Interviewer: The target is an SSI family serine proteinase inhibitor from Streptomyces: MNRLTRTAALAATLMATCLLAPGTTAHAASGDWLSLTVTRPGTTGGDTRAALLLCDPPQGHPKAAEACAELAAADGDFSRLGDKDTLCPLIYAPVRASAQGSWHGKRIDFERTYGNACEMGAETGSVFALEG

The starting binder is a nanobody, numbered sequentially along its chain: QVQLVESGGGLVQAGGSLRLSCAASGSIFSTNTVGWYRQAPGKQRELVAAINSRGRTEYADSVKGRFTLSRDNAKNTVYLQMNSLKPEDTAVYYCNVAGDGDYWGQGTQVTVSS

Predicted complex (target, then binder):
Amino acid sequence: MNRLTRTAALAATLMATCLLAPGTTAHAASGDWLSLTVTRPGTTGGDTRAALLLCDPPQGHPKAAEACAELAAADGDFSRLGDKDTLCPLIYAPVRASAQGSWHGKRIDFERTYGNACEMGAETGSVFALEG
Amino acid sequence: QVQLVESGGGLVQAGGSLRLSCAASGSIFSTNTVGWYRQAPGKQRELVAAINSRGRTEYADSVKGRFTLSRDNAKNTVYLQMNSLKPEDTAVYYCNVAGDGDYWGQGTQVTVSS
Repeated sequence: MNRLTRTAALAATLMATCLLAPGTTAHAASGDWLSLTVTRPGTTGGDTRAALLLCDPPQGHPKAAEACAELAAADGDFSRLGDKDTLCPLIYAPVRASAQGSWHGKRIDFERTYGNACEMGAETGSVFALEG
Repeated sequence: QVQLVESGGGLVQAGGSLRLSCAASGSIFSTNTVGWYRQAPGKQRELVAAINSRGRTEYADSVKGRFTLSRDNAKNTVYLQMNSLKPEDTAVYYCNVAGDGDYWGQGTQVTVSS
């Protein structure tokens, strides 16, 4: 019985150290995050892809580093995303993109339907590239 | 649903000019490629010109140098300036967003006489 009590005390000490979160962890929890969806309505039912994008560090998204960099360059303004020179094919395959979350303390509530995935990529860059 | 209204068609002599307008409703217009198509009697509808949301254009070979496509996203309107018109340009002209088969208007008739 006396040999086991020493190991239990050391384990409890390590757990208490990990729980010390003076302000900084709460600060991180108020950071940037986006709940992203892309829905392709069709005859087989809607295909939906979803991700929770975090940016400090970039994670939760197939192209998290790129998406976060593009959002930072646009300061979270979705109208500033994308590429001006892309001319997409006139093939109708609609996709619905939505984003809800927080960016630099501002609420994000974005929703847009695009005529196809090329149009979505041209307008939003990597942010809705959820296919991997 | 996008509602599309084409206008500006008419009768013109060869070598003349017309300016077509396409007015649309809905947010899909300002963020998608718009195409102008034409259909002559007994022929398939063909793409004539396309313009992306930011103003980049492409044209069918048969109209390059004669037709100019532009857009005003604030007014949800696309303009097709047709110069040096030929009898083979005679057709009903349609605009369409993203090639959506459900978003066709009634079109506007262009007739070019010799």

Where do they meet?

Designer: Mostly on the target's loops around K84 to Y92 and G115, its strand at R112 to Y114, and its helical E119 and E123. The nanobody's CDR1 lies by Y114, E119 and L90, CDR2 follows the K84 to L87 stretch and reaches E123, and CDR3 meets Y92 and G115. All structures and binding effects here are computed estimates, untested by experiment.

Interviewer: Each round is compared with the reference, the best design so far. What comes of swapping T31Y in CDR1 and G99A in CDR3?

Designer: Together they are predicted to improve binding greatly, giving a new reference. T31 meets only the target's Y114, while the broad tyrosine ring also reaches R112 and E123. Position 99 stays peripheral, and the binder's N32 and D100 lose hydrogen bonds to the target's G115 and Y92. The wider coverage plausibly helps, but this round cannot divide the credit.

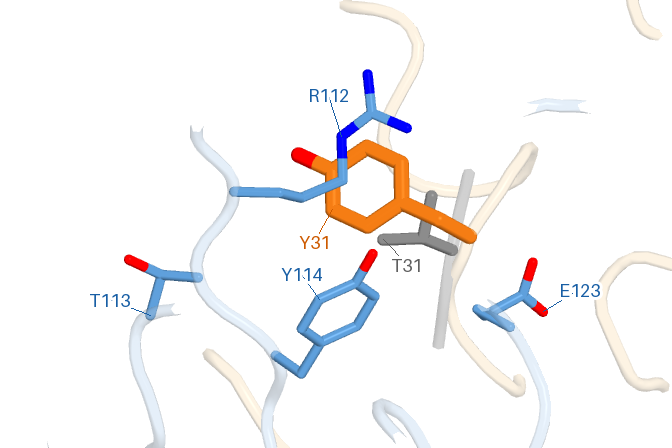
T31Y beside the target's R112, Y114 and E123, with the old side chain gray, the new one orange and target residues blue. In every panel, a dashed line is a polar contact in that particular model; the text follows the consensus of the predictions, so the two can differ.

Interviewer: And A98V, in CDR3?

Designer: Predicted affinity increases sharply, and this becomes the reference. Alanine touches the target's L90 and G115, and valine adds I91 and Y92. Nearby, the binder's D100 gains a backbone hydrogen bond to Y92 and contact with T113, while D102 settles against Y92. The branched side chain probably fills a hydrophobic gap and helps seat the loop.

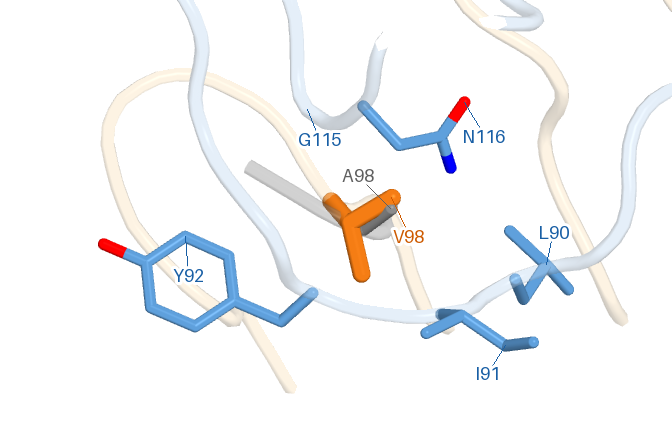
A98V among the target's L90, I91, Y92 and G115.

Interviewer: What does E58N do in CDR2?

Designer: It scores about level with the reference, so it is not kept. Both side chains rest against the target's L87, suggesting that this contact needs no negative charge.

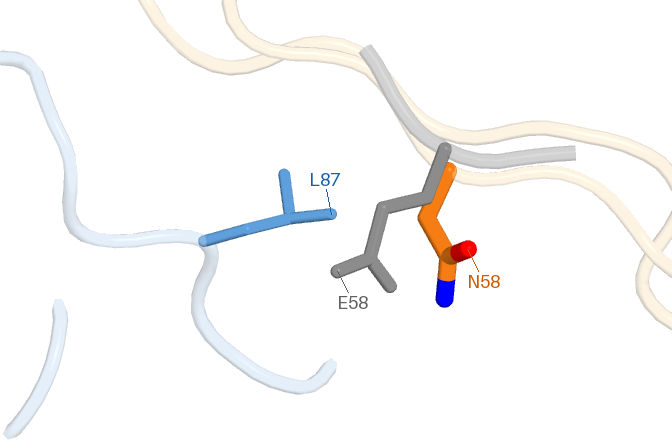
E58N next to the target's L87.

Interviewer: How about V34H in CDR1?

Designer: The variant is expected to be a weaker binder and is dropped. Either residue only grazes the target's L90, so the contacts don't explain it. This position usually faces the nanobody's core, where a polar ring may fit poorly.

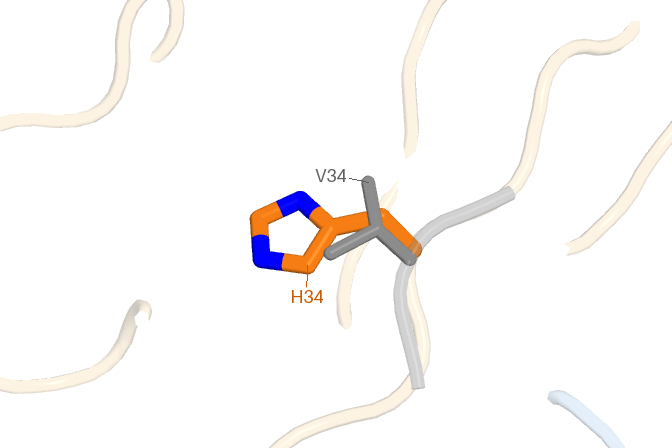
V34H, with no target residue close enough to be drawn.

Interviewer: What if CDR3 takes both V97M and V98M?

Designer: The pair is predicted to impair binding, so both valines stay. Position 97 loses its faint touch on the target's L90. M98 keeps L90, I91 and Y92 but loses G115, and the binder's T33 loses its backbone hydrogen bond to E119. Either swap could be responsible.

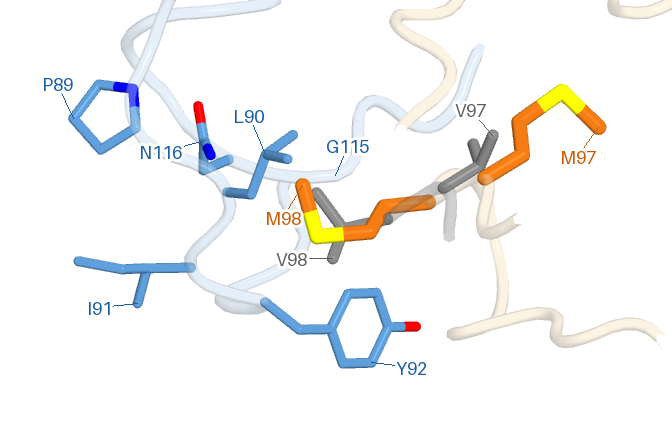
V97M and V98M near the target's L90, I91, Y92 and G115.

Interviewer: And T33R, in CDR1?

Designer: It scores far below the reference and is discarded. T33 lies against the target's L90 and hydrogen-bonds to E119 through both backbone and side chain. Arginine might seem a natural partner for glutamate, but it is probably too long for this spot. The variant has no reliable predicted placement, so its contacts are unknown.

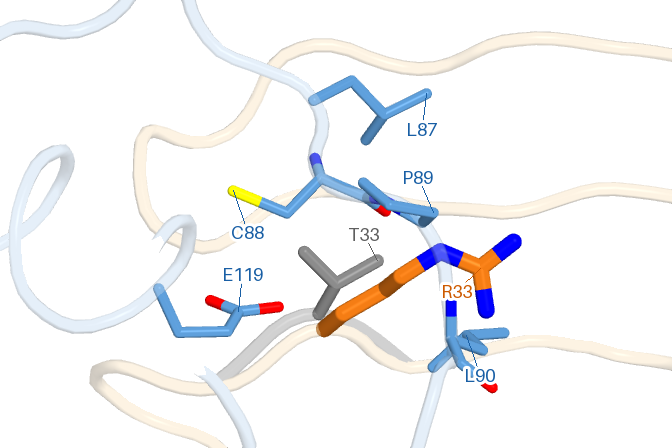
T33R laid onto the earlier design's pose, near the target's L90 and E119.

Interviewer: What about V98M alone?

Designer: Predicted affinity decreases, so V98 remains. Methionine again misses the target's G115, and new contacts from the binder's L47 to L90 and G101 to Y92 don't compensate. This swap thus suffices for a loss without V97M. With alanine also inferior, the site seems to suit valine's intermediate size and branched shape.

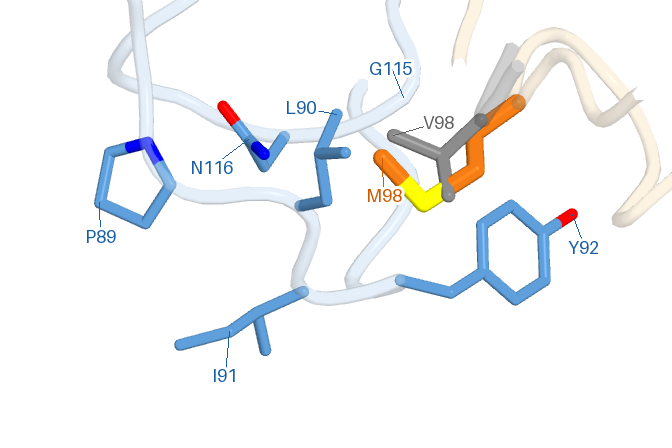
V98M beside the target's L90, I91, Y92 and G115.

Interviewer: How does R54N fare in CDR2?

Designer: Predicted binding is essentially unchanged, and the reference stands. Asparagine keeps contact with the target's K84 but gives up arginine's hydrogen bond to the L81 backbone and its salt bridge with E123. Those links may be worth little because water competes for them.

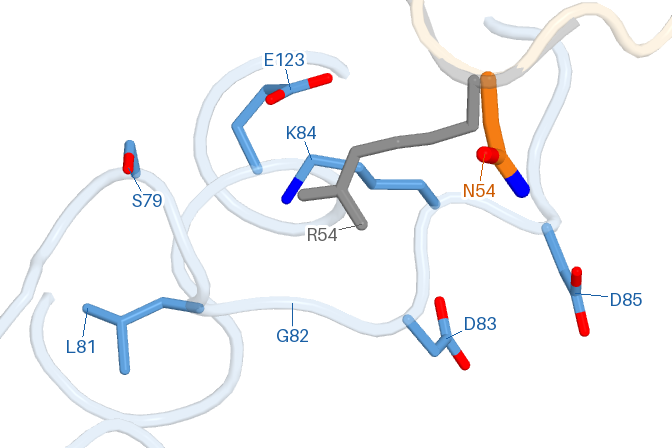
R54N near the target's L81, K84 and E123.

Interviewer: Now take T33G in CDR1 with N96D in CDR3.

Designer: This is expected to be a much weaker binder, and neither swap is kept. The complex is too uncertain to read new contacts from. Glycine removes the threonine side chain that meets the target's L90 and E119, while aspartate puts a charge where N96 only brushes L90. Either could hurt, and their effects can't be separated.

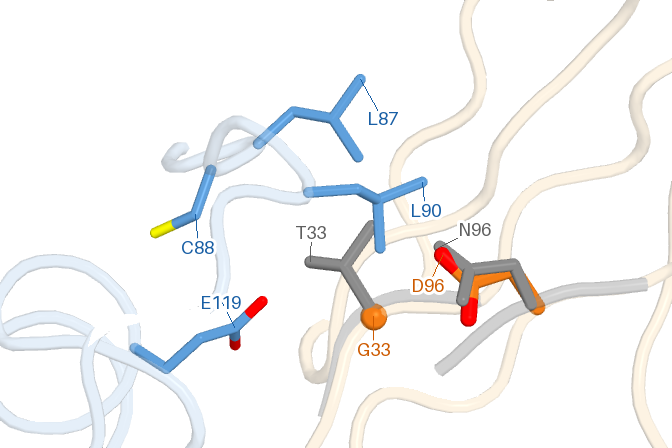
T33G and N96D laid onto the earlier design's pose, near the target's L90 and E119.

Interviewer: What happens with N32S in CDR1?

Designer: It is predicted to boost binding and becomes the reference. N32 by now only skims the target's G115 and E119, and serine only skims E119. No new contact accounts for the gain, though a smaller residue may let the loop sit more comfortably.

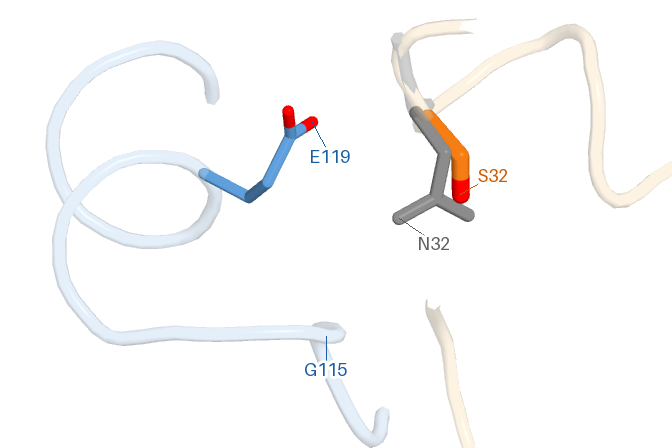
N32S near the target's G115 and E119.

Interviewer: And D100N in CDR3?

Designer: It scores much like the reference, so D100 stays. Both residues touch the target's T113 and hydrogen-bond to Y92 through their own backbone, which needs no side-chain charge.

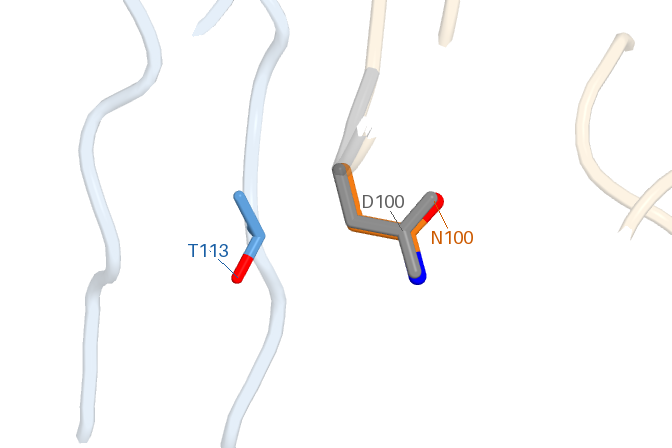
D100N beside the target's T113.

Interviewer: Back in CDR2, what does R54Q do?

Designer: Predicted affinity holds steady, and the swap is not adopted. Glutamine keeps the contact with the target's K84 and loses the hydrogen bond to L81. In this reference, arginine shows no salt bridge with E123 anyway. As with asparagine, its charge looks dispensable.

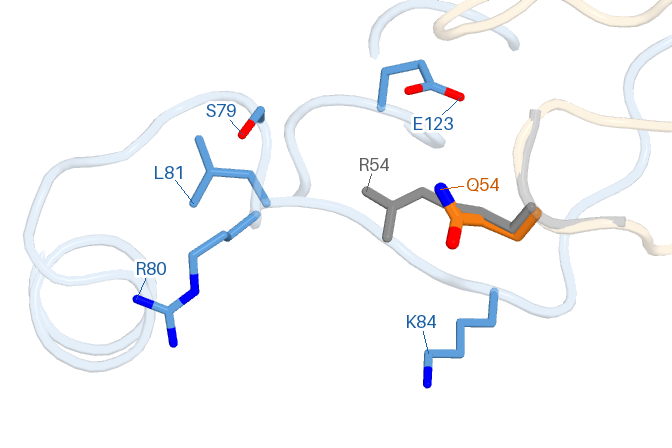
R54Q near the target's L81, K84 and E123.

Interviewer: How about Y31Q in CDR1?

Designer: That is predicted to diminish binding, so tyrosine stays. Glutamine touches the target's R112 and hydrogen-bonds to it through backbone and side chain, but loses Y114 and E123. Broad aromatic contact appears to be worth more here than added hydrogen bonds.

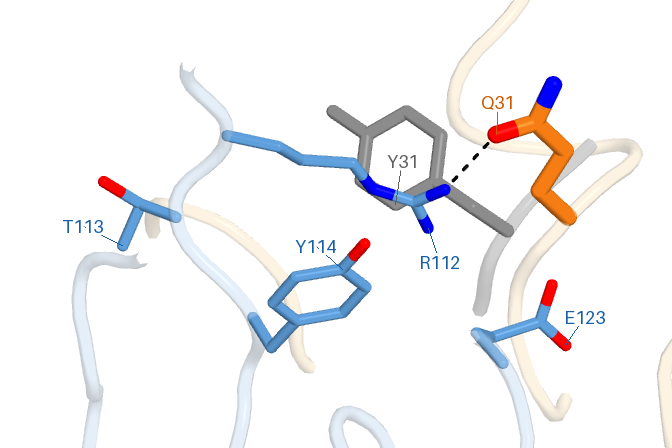
Y31Q by the target's R112, Y114 and E123.

Interviewer: And Y31P?

Designer: It scores below the reference and is set aside. Proline makes no lasting contact with the target, forfeiting R112, Y114 and E123, although the binder's A99 gains a backbone hydrogen bond with the G115 backbone. This too suggests that the tyrosine ring's coverage matters.

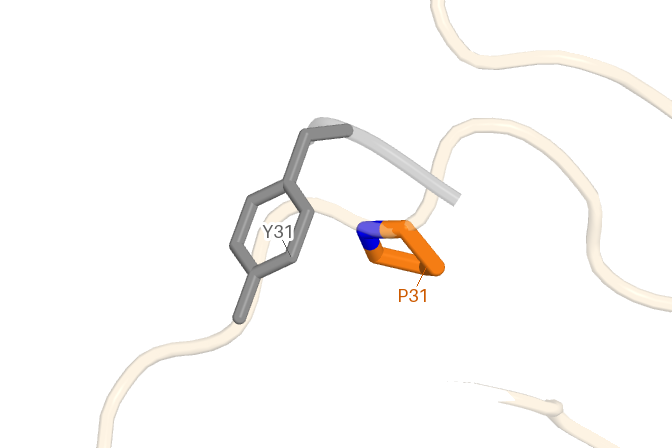
Y31P, with the old binder laid onto the new pose and no target residue close enough to be drawn.

Interviewer: What comes of S53R in CDR2?

Designer: It is predicted to impair binding, so serine remains. S53 hydrogen-bonds to the target's E123, whereas arginine leans against E123 and forms a salt bridge. The contacts alone don't explain the loss, but fitting and immobilizing a long side chain may cost more than the charge pair returns.

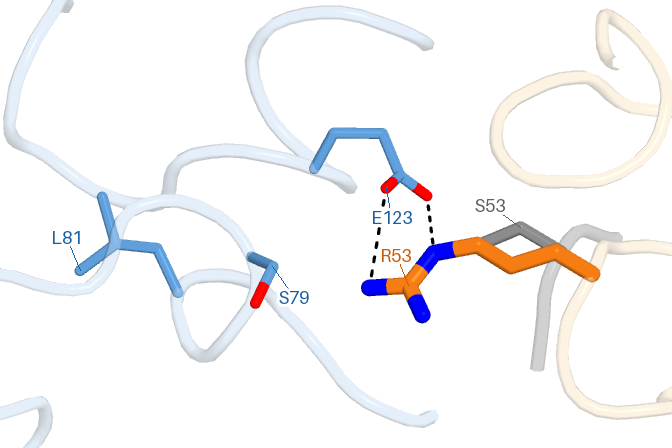
S53R near the target's L81 and E123.

Interviewer: Which design is best overall?

Designer: The one carrying T31Y, N32S, A98V and G99A. It is expected to be a far stronger binder than the start, and its interface is modeled with confidence.

Its sequence is: QVQLVESGGGLVQAGGSLRLSCAASGSIFSYSTVGWYRQAPGKQRELVAAINSRGRTEYADSVKGRFTLSRDNAKNTVYLQMNSLKPEDTAVYYCNVVADGDYWGQGTQVTVSS

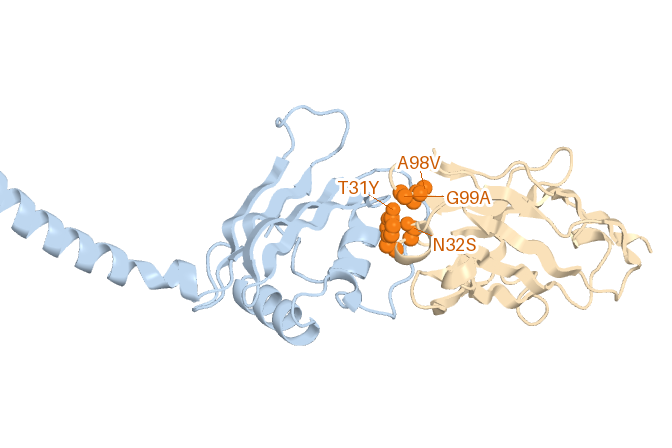
The whole final complex, with the target pale blue, the binder pale orange and the side chains that differ from the start as orange spheres.

Interviewer: So what does this target want from a binder?

Designer: The predictions favor an aromatic ring at binder position 31, spanning the target's R112, Y114 and E123, and a compact, branched hydrophobe at 98, against L90, I91, Y92 and G115. They favor small polar residues in between: serine at 32, threonine at 33 for E119 and L90, and serine at 53 for E123. The binder's N52 and R56 also hydrogen-bond to the target's backbone along K84 to T86, though neither is varied here. Positions 54, 58 and 100 tolerate neutral amides.

The predictions argue against glutamine or proline at 31, histidine at 34, methionine at 98, and arginine at 33 or 53, despite the target's nearby glutamates. At this site, a close fit appears to count for more than added charge.